# Side-chain substitutions in a minibinder for a Bacteroides RloB domain-containing protein

Target, an RloB domain-containing protein from Bacteroides: MNILIDEKEAIFIKKKIDSARETYKPESIKLLFIAEAPPEEVKRFFYYEEVKDNDWLYLAIVKALCENESYNIAKIRANKKKILQKLQQDGIYLMDLCPIPLRWGIIAELHKDNFMQRLENEKAIDKSITNIILIKTNVYDCLYRELKDKQYMVQDKRIPFPSSGQQKRFADMMKKALKAIEYIPNKGVKEIKELVY

Starting minibinder: MRFELNLDGFSEKDAEIAKILLAFNFLDVLDEFERYLKKIKKNSGDPGTPPEDEEEFLEKFVKRFESRAKKIIRVLEKRRKRR

A model of the two together, with the target as the first chain:
């Protein structure tokens, strides 16, 4: 019995995810990450303050922004709320191509036009949205051309999702992407470095 | 305002996907409408300004929802033909 119950559950989950994301939305988005979808276990969502095992995207992004290999993973997890606030302070935000987990047989690329509408609505309010980093190969292939046509500054190479076995490649490619957009850490990210040692 | 879409011929799975996409589109259009009303209210600090454009605003947002809904259906129709 999946049809009607799944739709209502999908709407409910989307609202919870959106509320969590909005809590940490910068007033001015200087760097936008675009990922595929929230994890199937929604408690592992990037913007949920309680951290669960296998929170790979959150850890990988924080590690990439710190650039220092001396970080302590337990401290990154323990300080998640403060770290999310520091990301918000620096204008660092994350949106998903598909606004809910893929467990309903949803193909993320079908959400492209809805996602582009959400992004353009945000751009209409916040003209500073320019720098975009696409995470995962299918997200890149889905959005890259249209984002470039709309004059966003997007990294020019695919970046894999930072799952087990891909964390080093993610870190290397993220470092190159951040350099290509001339990203310069601000006060928030500098303070994150102090929290994670 | 009346909005009708024909889902005949879609599989049960594709129809369910369409309903989810349409529901998300509707929620997004409502959020956009609410933000637009808030912007107008903030910009019209003149208490004498009448709310004469409410019907025009509703028509604009309904047309946006309809346009997006048709696009969603076209995408799903393309996917069905490939199967």
């Amino acid at each position: 019995m999946n049809i009607l119950i799944d739709e209502k559950e999908a709407i409910f989950i989307k609202k919870k995810i959106d509320s969590a994301r909005e809590t940490y939305k910068p007033e001015s988005i200087k760097l936008l990450f675009i990922a595929e979808a929230p994890p199937e276990e929604v408690k592992r969502f990037f913007y949920y303050e309680e951290v669960k095992d296998n929170d790979w995207l959150y850890l990988a992004i924080v590690k990439a922004l710190c650039e220092n290999e001396s970080y302590n993973i337990a401290k990154i997890r323990a300080n998640k709320k403060k770290i999310l606030q520091k990301l918000q302070q620096d204008g660092i935000y994350l949106m998903d191509l598909c606004p809910i987990p893929l467990r309903w047989g949803i193909i993320a690329e079908l959400h492209k036009d809805n996602f582009m509408q959400r992004l353009e609505n945000e751009k209409a309010i916040d003209k500073s949205i320019t720098n975009i980093i696409l995470i995962k190969t299918n997200v890149y292939d889905c959005l890259y051309r249209e984002l470039k046509d709309k004059q966003y500054m997007v990294q020019d190479k695919r970046i894999p999702f930072p799952s087990s076995g891909q964390q080093k490649r993610f870190a290397d490619m993220m470092k190159k992407a951040l350099k290509a957009i001339e990203y310069i850490p601000n006060k928030g990210v500098k303070e994150i470095k102090e929290l994670v040692y | 305002m009346r909005f009708e879409l024909n889902l005949d011929g879609f599989s049960e799975k594709d129809a369910e996907i369409a309903k989810i996409l349409l529901a998300f589109n509707f929620l997004d259009v409502l959020d956009e409408f609410e933000r637009y009303l808030k912007k107008i209210k903030k910009n019209s600090g003149d208490p004498g300004t009448p709310p004469e454009d409410e019907e025009e605003f509703l028509e604009k947002f309904v047309k946006r929802f309809e346009s997006r809904a048709k696009k969603i259906i076209r995408v799903l129709e393309k996917r069905r033909k490939r199967r």

Every structure and binding outcome here was predicted by computation, and none was measured.

## 1. F24Y+N25A+K71R

Given F24Y+N25A+K71R, the model expected weaker binding than for the reference (the best design so far, here the starting one). Binder F24, in helix 1, had nestled among target A10, I11, K14, P99, I100 and H111, while binder K71, in helix 2, formed a salt bridge with target D113. Binder N25 only grazed the target. Tyrosine's hydroxyl may have suited the largely nonpolar pocket poorly, but the variant could not be placed reliably, leaving the cause open.

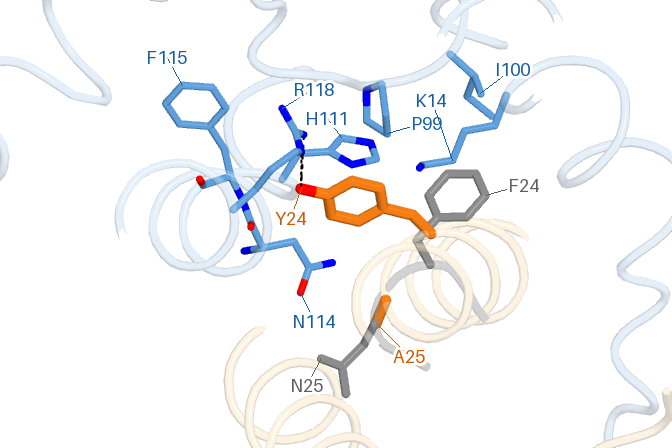
F24Y and N25A near target K14, P99, I100, H111 and N114, with old side chains gray, new ones orange and target residues blue. These views use one predicted model apiece and draw its polar contacts as dashes; the text goes by what most predictions agree on, which may be fewer bonds.

## 2. E32H+V75I

E32H+V75I was a predicted improvement and became the reference. Binder E32, in helix 1, had rested against target N121, and histidine reached I125 as well. Its ring plausibly suited that partly nonpolar surface better than a carboxylate. Binder position 75, in helix 2, remained peripheral, although neither substitution was tested alone.

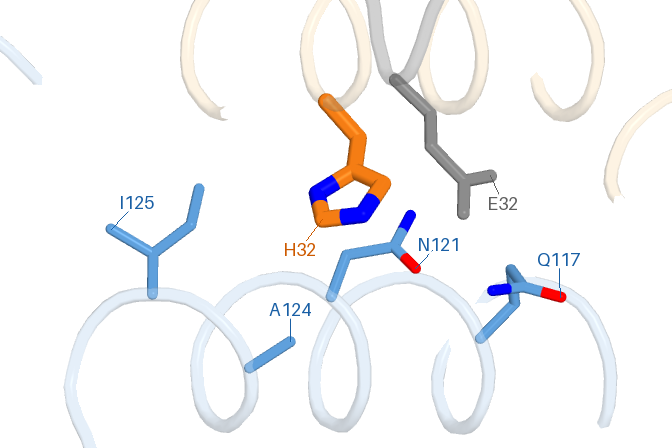
E32H beside target Q117, N121, A124 and I125.

## 3. F24A+R35Q

The F24A+R35Q variant was predicted to perform far worse than the reference. Alanine removed the ring that had filled the pocket around target P99 and I100, and glutamine removed the charge that binder R35 had paired with target E122. Either loss could have mattered, and no trustworthy complex emerged.

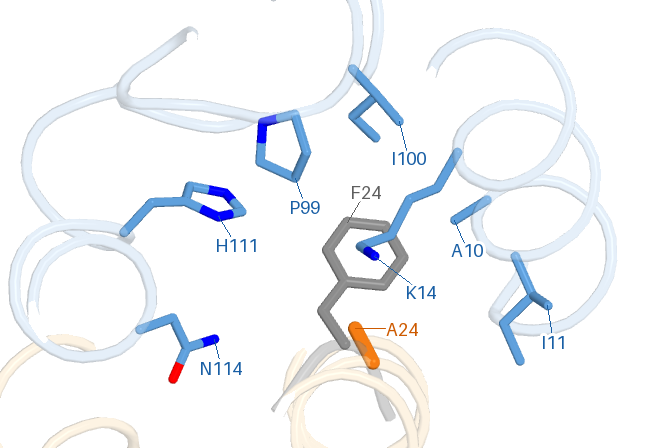
F24A, laid onto the earlier design's pose, among target A10, I11, K14, P99, I100 and H111.

## 4. K13R+E16Q+I17T

K13R+E16Q+I17T came out stronger than the reference in prediction and replaced it. Binder E16, early in helix 1, had only brushed target I5 and E7. Glutamine lay against target L4 and hydrogen-bonded to E7 and the backbone of I5, probably because an amide can donate hydrogen bonds and escapes repulsion from nearby acids. Binder R13 also settled against target L4, and binder T17 kept the contact with target I106, so the credit could not be divided.

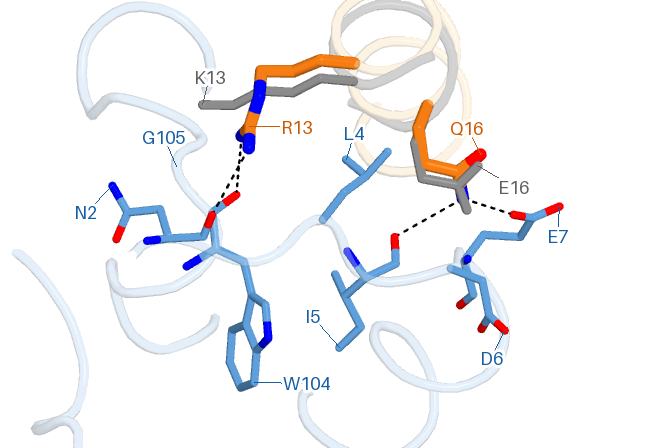
E16Q and K13R alongside target N2, L4, I5, D6 and E7.

## 5. L21I+R68T

With L21I+R68T, the model expected essentially unaltered binding, and the reference stayed. Like leucine, binder I21 lay against target L110 and H111 and kept a backbone hydrogen bond to N114. In helix 2, binder T68 exchanged arginine's hydrogen bonds to target D113 and Q117 for simple contact with D113. Small gains and losses elsewhere may have balanced out.

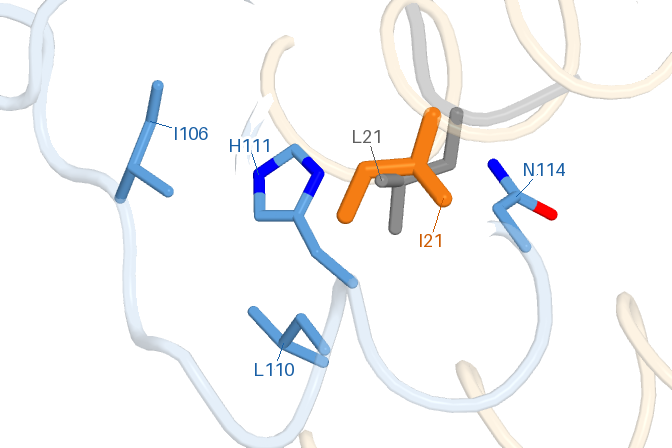
L21I next to target I106, L110, H111 and N114.

## 6. F24A+L27D

F24A+L27D was a large predicted regression from the reference. Binder F24 again lost its ring, and binder L27, which had leaned on target I11 and K15 one helical turn away, became short and charged. Stripping so much nonpolar surface from one patch probably explained why the model found no convincing placement.

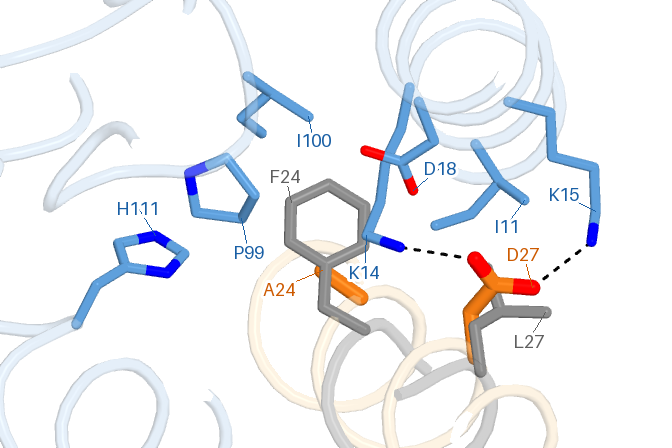
F24A and L27D near target I11, K14, K15, D18, P99 and I100.

## 7. Q16G+Y36E+R68V

The Q16G+Y36E+R68V variant performed far worse than the reference in prediction, with no dependable bound structure. Glycine removed the side chain linking binder position 16 to target L4, I5 and E7, and may have loosened helix 1. Binder V68 could not reproduce arginine's hydrogen bonds, though their loss had been tolerated in variant 5. Binder Y36 had only skimmed target I125.

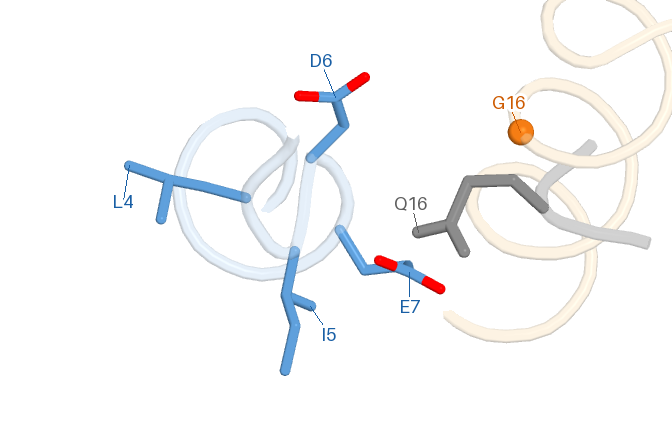
Q16G opposite target L4, I5, D6 and E7.

## 8. Q16M+K19R

Q16M+K19R was computed to be about equivalent to the reference and was not kept. Binder M16 gave up glutamine's hydrogen bonds but lay against target I5 and D6, while binder position 19 stayed at the fringe of target E7. Nonpolar contact from a long, neutral side chain could apparently stand in for those bonds.

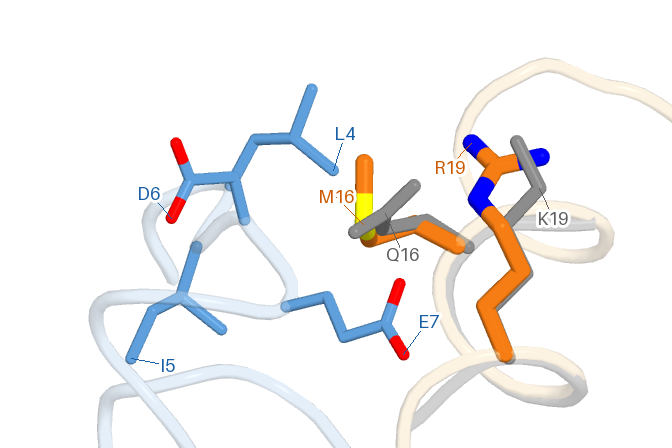
Q16M and K19R beside target L4, I5, D6 and E7.

## 9. V29M+D31I+R68T

Given V29M+D31I+R68T, the model expected improved binding, and this variant became the reference. Binder D31 had sat near target E122, so isoleucine may have helped by removing a repulsion, despite making no lasting contact itself. Binder M29 made none either, and binder T68 lost arginine's hydrogen bonds, only grazing target D113 and N114. Elsewhere, binder N25 gained a hydrogen bond to target N114. The contacts explained the gain only partly.

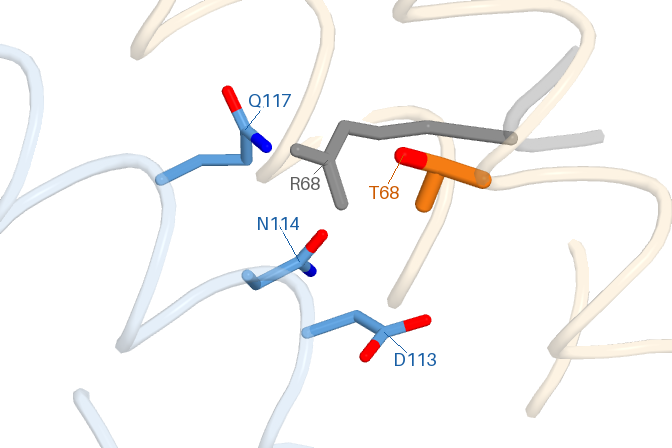
R68T near target D113, N114 and Q117.

## 10. L21I+R35Q+R80E

L21I+R35Q+R80E was a predicted step down from the reference. Binder I21 still met target L110 and H111, but lost leucine's contact with I106 and the backbone hydrogen bond to N114. Binder Q35 stayed against target I125 without the salt bridge to E122. Binder position 80 made no persistent contact, making the other substitutions likelier causes.

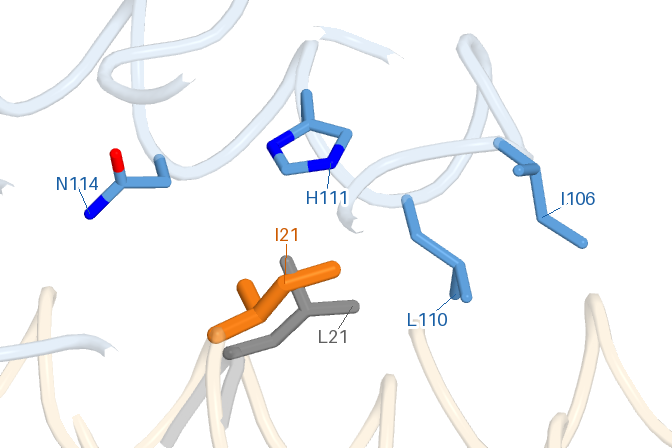
L21I facing target I106, L110, H111 and N114.

## 11. Q16D+D28S+R35Y

The Q16D+D28S+R35Y variant was predicted to fare far worse than the reference and could not be positioned with confidence. Binder D28, in helix 1, had formed salt bridges with target K14 and R118, which serine could not replace. Binder Y35 forfeited the charge pairing with target E122, and binder D16 returned an acid to the neighborhood of target D6 and E7. Each change plausibly worsened the charge match.

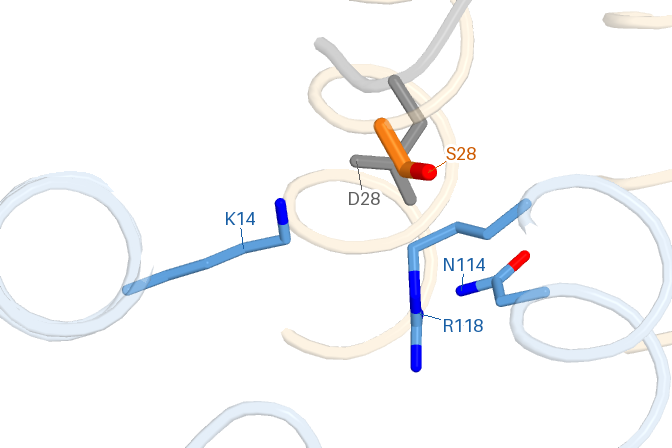
D28S, laid onto the earlier design's pose, near target K14, N114 and R118.

## 12. R13A+I75H

R13A+I75H was stronger than the reference by prediction and was carried forward. Binder I75 had rested against target E109 and L110, whereas histidine hydrogen-bonded to D113, a suitable partner for a polar ring. Binder A13 surrendered arginine's contacts with target N2 and L4, suggesting they were dispensable. Binder Q16 moved from target L4 to I3, and binder Y36 gained contact with target I125. Either substitution could have driven the gain.

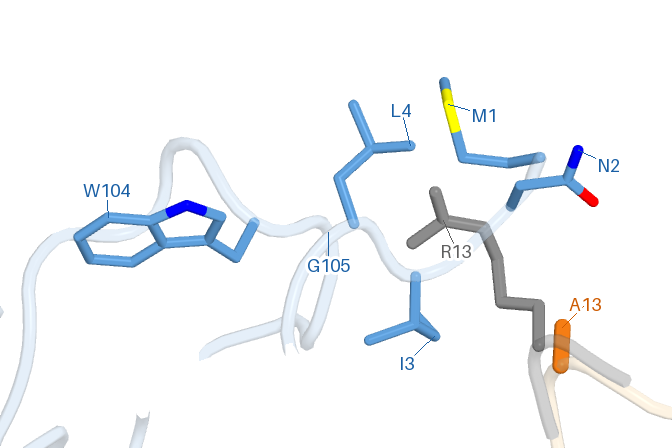
R13A beside target M1, N2, I3 and L4.

## 13. T17L+L27D

For T17L+L27D, the model expected diminished binding. Binder L27 had lain against target K15. Aspartate touched target I11 and formed salt bridges with K14 and K15, but also approached the acidic D18. Binder L17 met target L110 instead of I106, and binder I20 lost contact with target D6 and I106. The new salt bridges apparently did not repay the repulsion and disturbed packing.

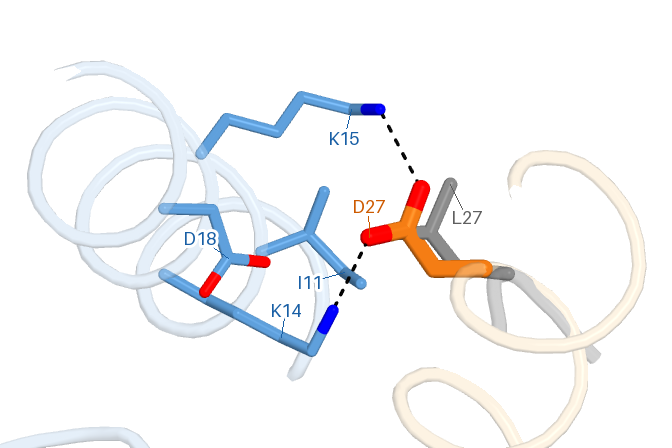
L27D among target I11, K14, K15 and D18.

## 14. L27D+R35Q

L27D+R35Q marked a predicted regression from the reference. Binder D27 again paired with target K14 and K15 while sitting near D18, and binder Q35 traded arginine's salt bridge with target E122 for a hydrogen bond. A decline with a different partner substitution strengthened the suspicion against D27. Exposed salt bridges often yield little, because both charges must shed water.

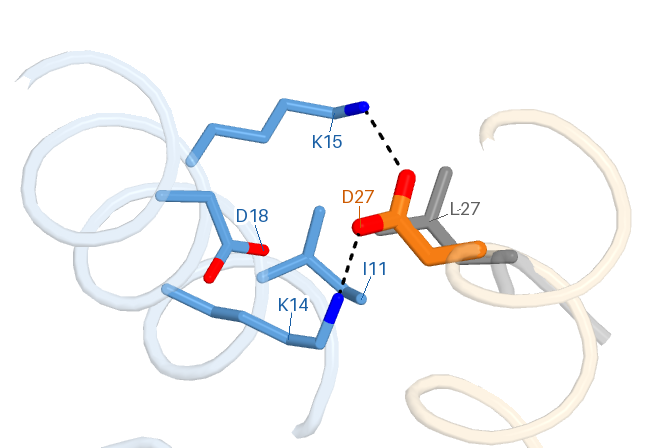
L27D close to target I11, K14, K15 and D18.

## 15. F24W+D28E+K71R

The F24W+D28E+K71R variant did far worse than the reference in the model, which gave no credible complex. Each substitution kept the chemical class but added size. Tryptophan may have overfilled binder F24's pocket, and glutamate may have misaligned the charge that binder D28 held between target K14 and R118. Binder K71 had lain against target D113, and the effect of arginine there could not be separated.

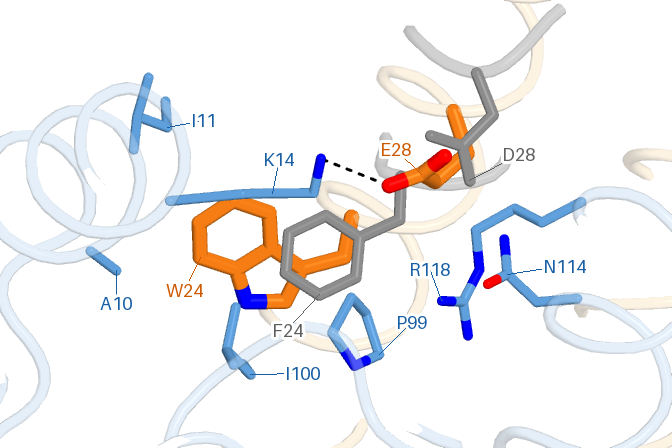
F24W and D28E near target A10, I11, K14, P99, I100 and R118.

## 16. I20V+L21I

I20V+L21I was far weaker than the reference in prediction. Binder I20 had spanned target I5, D6, E7, A10 and I106, but the shorter valine reached only E7 and A10. Binder I21 lost the backbone hydrogen bond to target N114, and binder Q16 and T17 lost contact with target I3 and I106, respectively. These modest changes in shape seemed to loosen that whole stretch of helix 1.

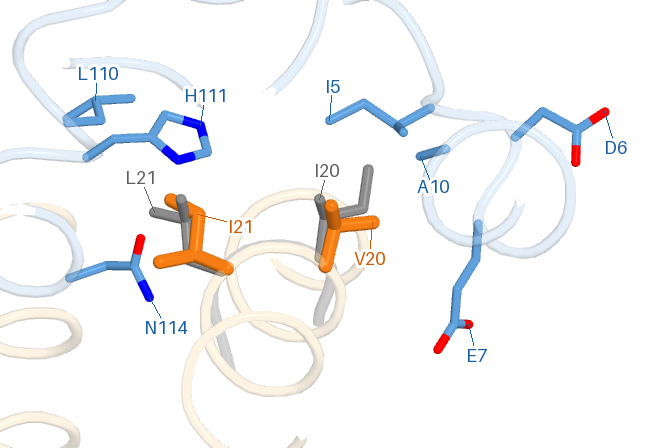
I20V and L21I against target I5, D6, E7, A10, L110 and H111.

## 17. F24A+L27D

Given F24A+L27D, now on the newer reference, the model again expected greatly diminished binding. This time it produced a complex, with the binder shifted. Binder A24 retained only target I100 from the phenylalanine pocket, and binder I20 and L21 lost some of their nonpolar partners. Binder D27 formed salt bridges with target K14 and K15, which evidently could not compensate.

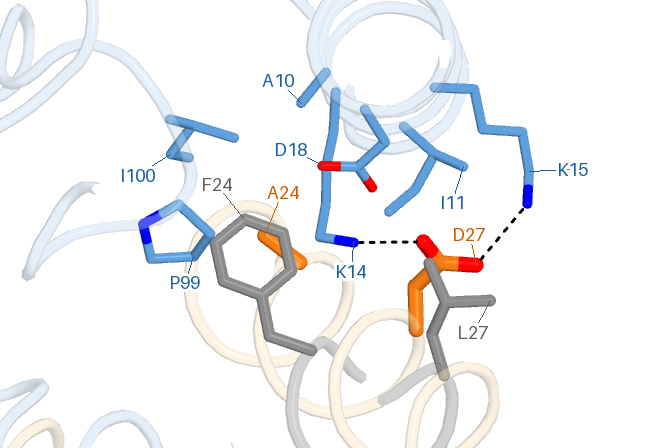
F24A and L27D beside target A10, I11, K14, K15, D18, P99 and I100.

## 18. L21I+R79K

L21I+R79K was a large predicted regression from the reference. Binder R79, in helix 2, had lain against target L110, whereas lysine only brushed I107. Binder I21 again lacked the backbone hydrogen bond to target N114, and binder T17 and I20 both lost target I106. Isoleucine's branching near the backbone may have hindered close seating, although variant 5 showed that it could be accommodated in some settings.

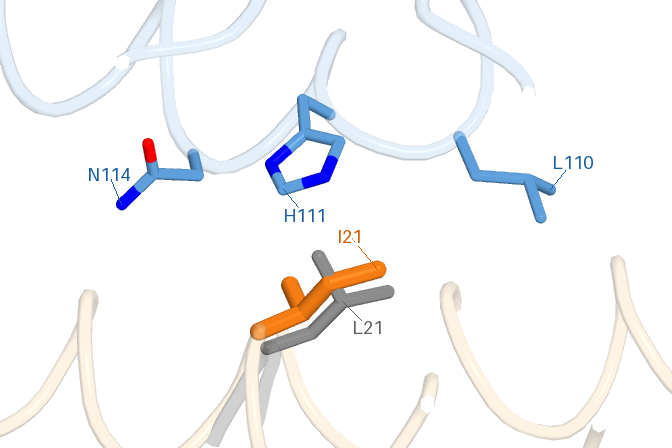
L21I near target L110, H111 and N114.

## What the predictions favor for this target

Variant 12 was the best design overall. It differed from the start by K13A+E16Q+I17T+V29M+D31I+E32H+R68T+V75H and was predicted to bind far better, with a confidently modelled interface.

Final minibinder: MRFELNLDGFSEADAQTAKILLAFNFLDMLIHFERYLKKIKKNSGDPGTPPEDEEEFLEKFVKRFESTAKKIIRHLEKRRKRR

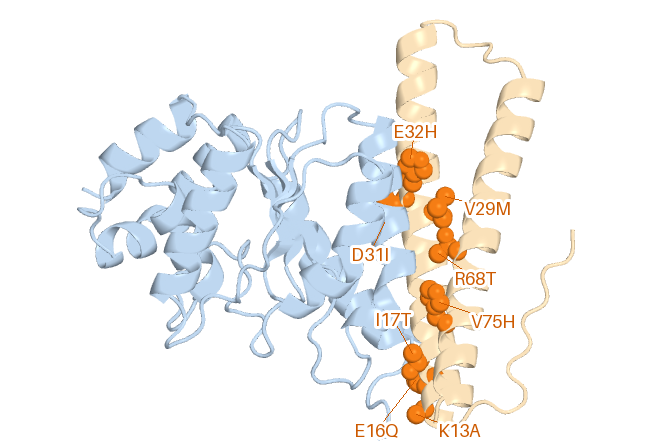
The final complex, with the target pale blue, the binder pale orange and side chains that differ from the start as orange spheres.

Because substitutions always came in groups, the preferences at single positions remain inferences. The predictions favored a closely fitted nonpolar core on binder helix 1. There, binder F24 filled the pocket around target A10, I11, P99 and I100, binder I20 reached from target I5 to I106, and binder L21 covered target L110 and H111. Every variant that altered F24 or shortened I20 scored worse, and isoleucine at 21 was at best neutral.

Around that core, the predictions favored binder D28 between target K14 and R118, binder R35 near target E122, and leucine at binder position 27. They also favored a long, neutral side chain at binder position 16 and histidines at 32 and 75, facing target N121 and I125, and target D113, respectively. On helix 2, binder L76 and R79 added cover for target L110.

The changes to avoid, by these predictions, were resizing the core side chains, even conservatively, and placing acids at binder positions 16, 27 or 31, near the target's own acids. New salt bridges did not rescue variants that gave up a good nonpolar fit.